# Reading a minibinder's interface with an octanoyltransferase

An arginine reaches out from a helix of the target, an octanoyltransferase from Silvanigrellales, and hydrogen bonds to the backbone of a 64-residue minibinder. All structures and effects described here come from computation, not from experiment.

Target sequence: MEIKYLGLMPYSDALGLMESMHAEIVANPFKEGVILVVQHPPTVTMGKRELFEDMIVPPEQLKYKGVAYHKIDRGGSVTVHEPGQIVIYPIFHIDKQKQSVRSYVNHLEEAMIETAQHYGVAANRDEINPGVWVGQNKIGAVGIRILNKVTKHGIAFNVNNSLETFTTIVPCGLRGRGVINLESAVNENKSLTICESKIINIDEVSKILAEKIREKLFK

Starting binder: VDTPKVPANDIYYDADFGVFVTDDGYYVKDGYLYDPDGNIVLERLDDNFDFYLKDDFLYFLRRR

That arginine is target R102, which meets binder L45, D46 and F49. Nearby, binder F51 pairs its backbone with target V101. On another binder strand, I11 and Y13 pair with target I146 and I144, while binder D14 and D16 form salt bridges with target R49. Each mutant is compared with the baseline, the best design so far.

## Y13H, F20W, D47L

Problem: What happens when two strand aromatics change size and a loop aspartate becomes leucine?

Solution: The predicted effect is negative, so the baseline stays. H13 keeps target P130 but loses tyrosine's packing against V105, V142 and I144, along with the backbone bond to I144. W20 reaches target I144 and L47's backbone bonds to target R102, apparently without making up the loss.

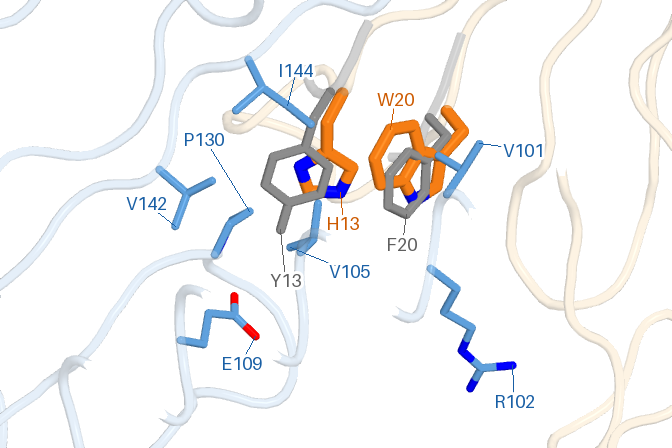
Y13H and F20W, with old side chains gray, new ones orange and target residues, including V101, V105, P130 and I144, blue. Dashes in these pictures mark polar contacts in a single prediction; some don't hold up in repeat predictions, and the text doesn't count them.

## D50E

Problem: Does one extra methylene in this strand's acidic side chain matter?

Solution: Yes, the predicted effect is positive, and E50 enters the baseline. Aspartate hydrogen bonds to target S100, whereas glutamate also reaches S103. Binder F51 gains a backbone bond to target S100 but loses its packing against V101. The longer reach probably anchors the start of the target helix better.

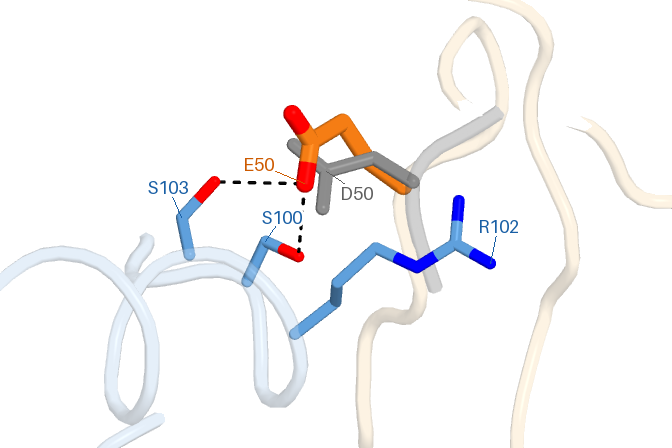
D50E beside target S100, R102 and S103.

## I11V, Y52W, K54R

Problem: What comes of trimming a side chain on one strand and enlarging two on another?

Solution: The predicted effect is neutral, and the baseline stands. V11 keeps its backbone pairing but loses target V101. W52 adds contact with target K98, and R54 adds a salt bridge to target D95. Gains and losses may cancel.

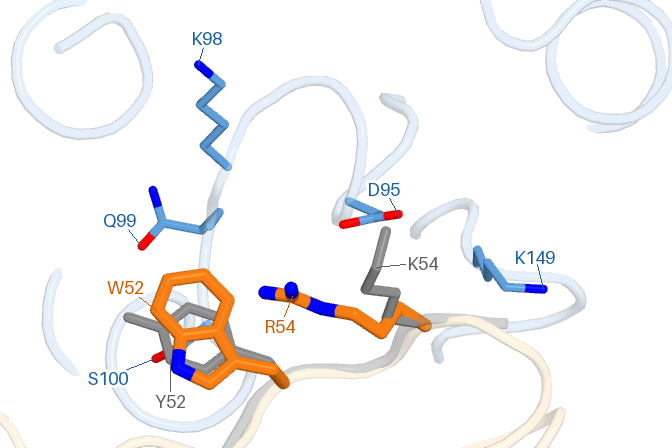
Y52W and K54R near target D95, K98, Q99 and S100.

## L45V, E50D, L61K

Problem: How does the binder take two shorter side chains and a new strand lysine?

Solution: With a strongly negative predicted effect, this mutant is dropped. V45 loses the loop's backbone bond to target R102, and D50 loses glutamate's bonds to target S100 and S103. Position 61 has no lasting target contact either way. A looser hold on the helix is a plausible cause.

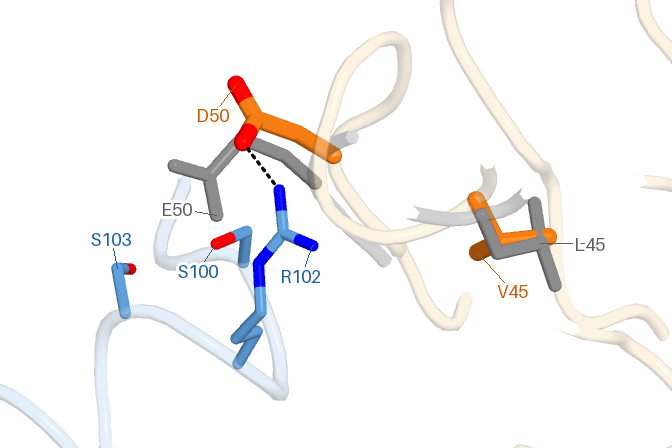
E50D and L45V with target S100, R102 and S103.

## N9M, F17A, N48H

Problem: What if three loop positions change, one giving up its ring?

Solution: The predicted effect is neutral, and nothing carries forward. M9 retains the backbone bond to target N148, which needs no particular side chain. A17 only grazes target R49, where phenylalanine packs, and H48 loses a faint contact with target R102. Neither lost contact seems essential.

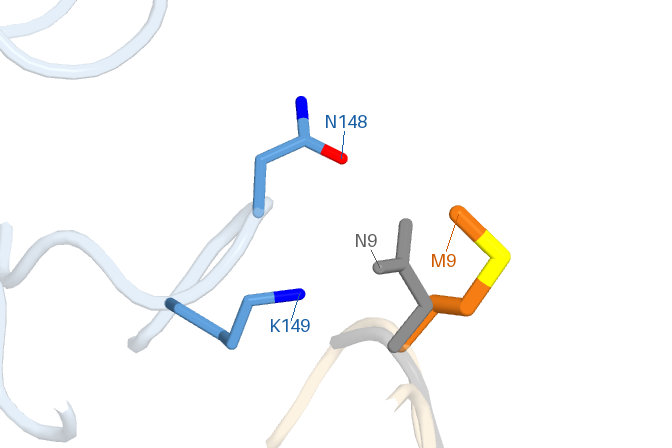
N9M beside target N148 and K149.

## N9F, E50P, D55E

Problem: What does a strand proline do alongside two larger loop residues?

Solution: The predicted effect is strongly negative, leaving the baseline in place. The mutant cannot be placed reliably on the target, so contacts offer no explanation. Proline cannot make glutamate's bonds to target S100 and S103 and may distort the strand, though the other mutations could contribute.

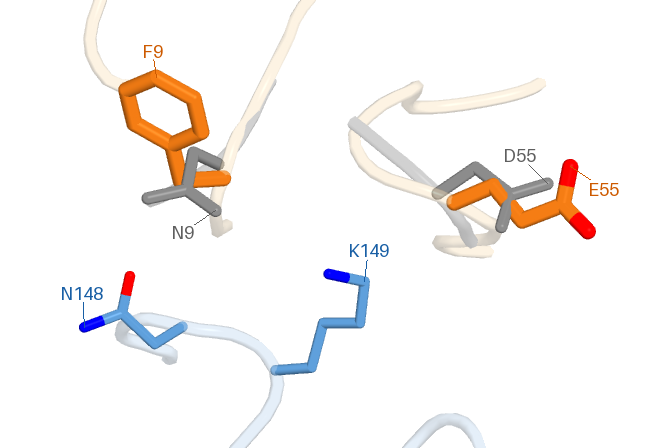
N9F and D55E near target N148 and K149, with the mutant laid onto the baseline's pose.

## D14G, E50D, Y52T

Problem: How do three smaller strand residues fare?

Solution: Their predicted effect is strongly negative, and they are discarded. G14 loses the salt bridge to target R49, D50 bonds to target S100 but not S103, and T52 gives up tyrosine's packing against target Q99 and S100. New hydrogen bonds elsewhere, to target R145 and V142, apparently cannot compensate.

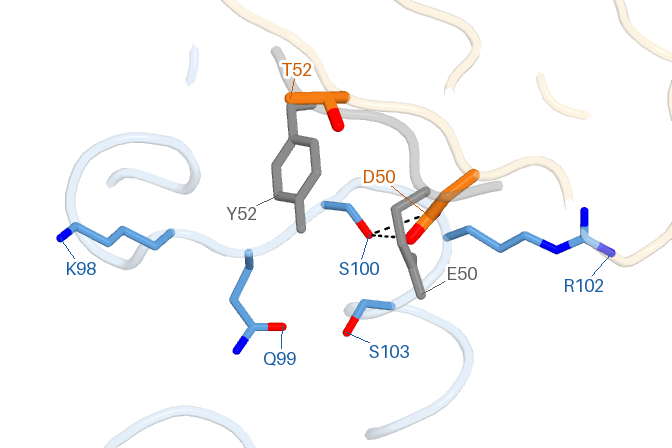
E50D and Y52T with target Q99, S100, R102 and S103.

## D14E, D46K, Y52Q

Problem: What follows from lengthening a strand acid, reversing a loop charge and replacing a ring with an amide?

Solution: A large negative effect is predicted, so the baseline holds. E14 touches target R49 without the salt bridge, and Q52 only brushes target Q99 and S100. K46 loses the backbone bond to target R102, perhaps because lysine and arginine repel.

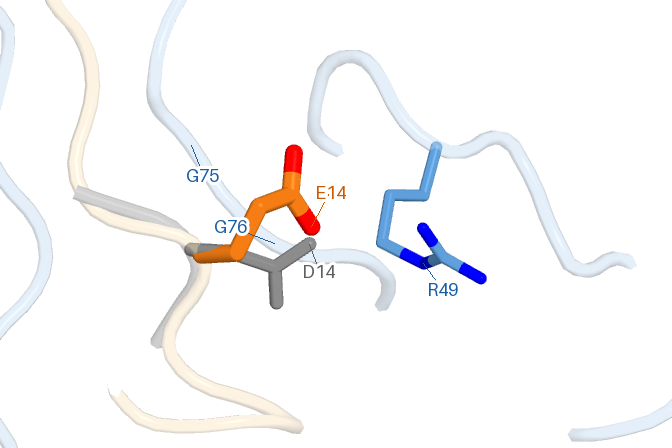
D14E beside target R49, G75 and G76.

## F20Y

Problem: Does adding a hydroxyl to this strand's ring change anything?

Solution: The predicted effect is neutral, and the baseline keeps F20. Both rings lie against target V101, R102 and V105, suggesting that the ring does the work and the hydroxyl is simply tolerated.

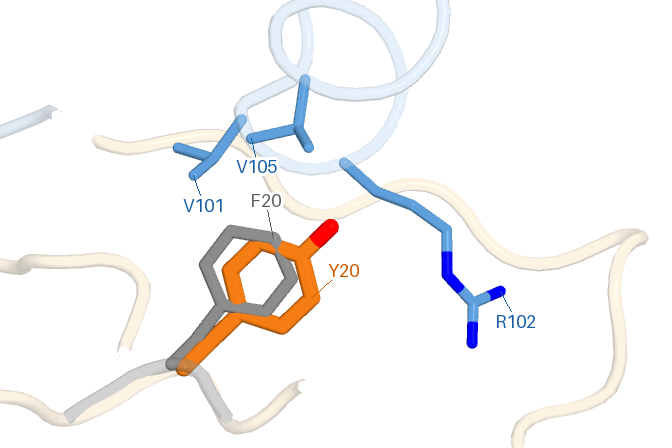
F20Y against target V101, R102 and V105.

## Y12S, F17W, G18I, Y52T

Problem: What if two strand tyrosines shrink while positions 17 and 18 grow?

Solution: The predicted effect is strongly negative, and the mutant is set aside. No dependable bound arrangement emerges. In the baseline, Y12 rests against target K48, G75 and R145, and Y52 against target Q99 and S100. Small polar residues probably cannot cover those surfaces, though the added bulk may also interfere.

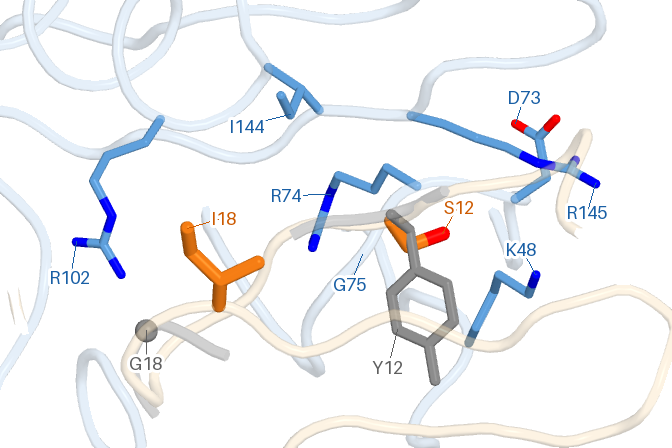
Y12S and G18I with target residues including K48, G75, R102 and R145.

## Y12N, D14Y, N48W, Y52Q

Problem: What results when those tyrosines become amides and rings appear at strand position 14 and loop position 48?

Solution: The baseline stays, as the predicted effect is strongly negative. This mutant's placement is too uncertain to read contacts from. It removes both tyrosine rings and an acid that pairs with target R49, any of which could matter.

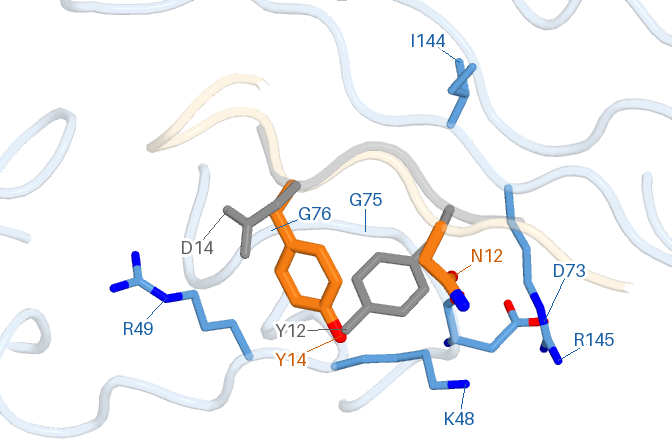
Y12N and D14Y near target K48, R49, G75 and R145.

## A15G, F20Y, Y52W

Problem: How does a loop glycine combine with two larger strand aromatics?

Solution: The predicted effect is positive, and all three join the baseline. W52 extends tyrosine's contacts to target K98, Y20 keeps phenylalanine's partners, and G15, like alanine, only skims the target. Binder I11 and F17 gain packing against target I146 and C172, respectively. F20Y alone is neutral, so glycine's flexibility or tryptophan's broad face may help, but neither is isolated.

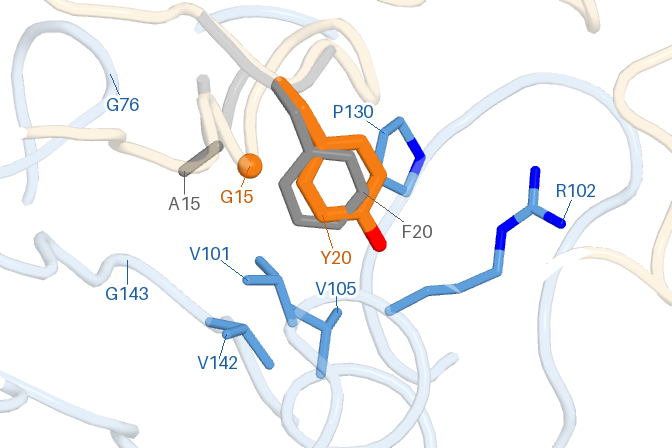
F20Y and A15G with target V101, R102, V105, P130 and V142.

## D10E, G15A, F51L

Problem: What do a longer loop acid, a restored alanine and a strand leucine do together?

Solution: Their predicted effect is strongly negative, and none is kept. The mutated residues' contacts hardly explain it: E10 retains the salt bridge to target R145, L51 retains backbone pairing with target V101, and A15 makes little contact. Elsewhere, binder Y13, F17 and L45 lose contacts with target V142, C172 and R102, respectively, which may reflect a shifted fit.

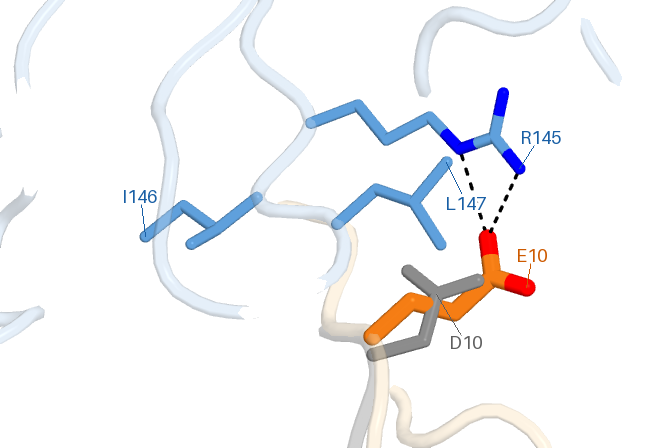
D10E beside target R145, I146 and L147.

## I11V

Problem: On its own, what does removing one carbon from this strand residue do?

Solution: The predicted effect is neutral, and I11 stays. Valine loses packing against target V101 and I146 but preserves the backbone bond to I146. Strand pairing seems to matter more here than side-chain reach.

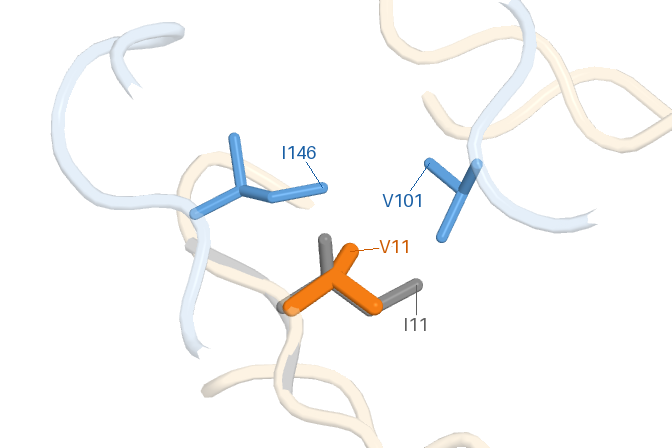
I11V with target V101 and I146.

## G15W

Problem: What happens when this loop's glycine becomes the largest residue?

Solution: The predicted effect is strongly negative, so glycine remains. Where glycine hardly meets the target, tryptophan presses against target R74, G76, T79, A141, V142 and G143. Yet binder Y13 loses target V142, and binder F17 loses target C172. The ring probably displaces its neighbours or strains the loop, so added contact need not mean a better fit.

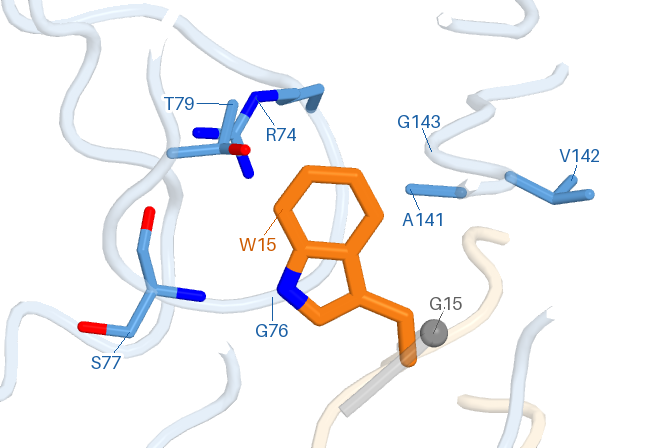
G15W among target R74, G76, T79, A141, V142 and G143.

## F17I, N48S, F51L, L61V

Problem: What if two phenylalanines turn aliphatic while a loop asparagine and a strand leucine shrink?

Solution: A positive effect is predicted, and this mutant becomes the baseline. I17 keeps target R49 but loses C172. L51 keeps backbone pairing with target V101 but stops packing against R102. Positions 48 and 61 make no lasting target contact before or after. These contacts do not explain the gain, although F51L is evidently acceptable in this combination.

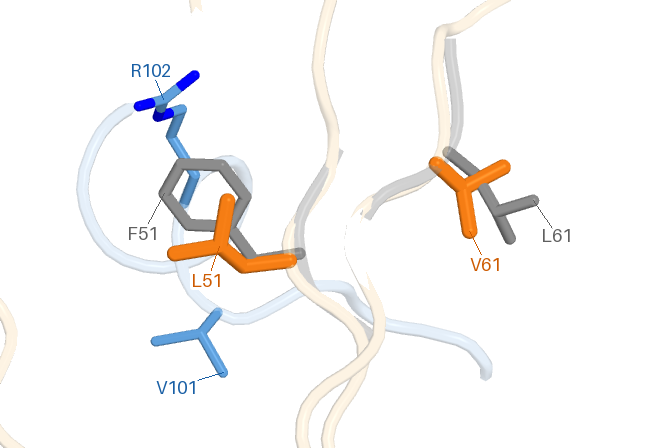
F51L and L61V with target V101 and R102.

## F57Y

Problem: Does a hydroxyl on this strand's phenylalanine make a difference?

Solution: The predicted effect is neutral, and the baseline is unchanged. Neither ring holds a contact with the target, which likely leaves the hydroxyl little to influence.

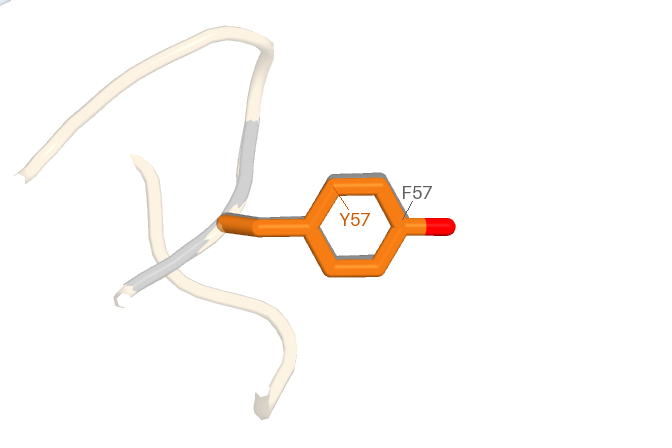
F57Y, with no target residue close enough to draw.

## What this target wants from a binder

The best design comes from the F17I, N48S, F51L, L61V mutant and also carries D50E, A15G, F20Y and Y52W. It is predicted to be far better than the start, with a confidently modelled interface.

Final binder: VDTPKVPANDIYYDGDIGVYVTDDGYYVKDGYLYDPDGNIVLERLDDSFELWLKDDFLYFVRRR

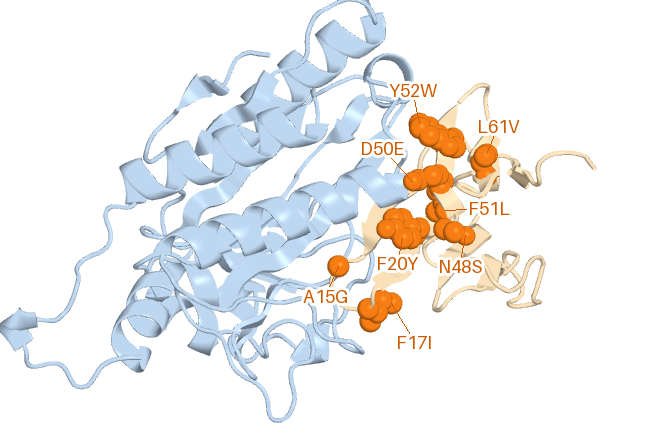
The final complex, with the target pale blue, the binder pale orange and side chains that differ from the start as orange spheres.

The predictions favor backbone pairing in two places: binder I11, Y13 and G15 along target I146, I144 and V142, and binder L51 against target V101. Position 11 accepts isoleucine or valine, while tyrosines at 12 and 13 supply broad packing. Binder D14 and D16 complement target R49, and binder D10 complements target R145.

Around the target helix, the clearest preference is glutamate at binder position 50, long enough to reach target S100 and S103. The favored designs also have phenylalanine or tyrosine at 20 and a large aromatic at 52, and they offer the backbone of 45, 46 and 49 to target R102.

The predictions argue against tryptophan at binder position 15 and against shortening E50. Replacing Y12, Y13 or D14, disturbing L45 or D46, or removing the ring at 52 also looks risky, though that evidence comes only from combined mutations.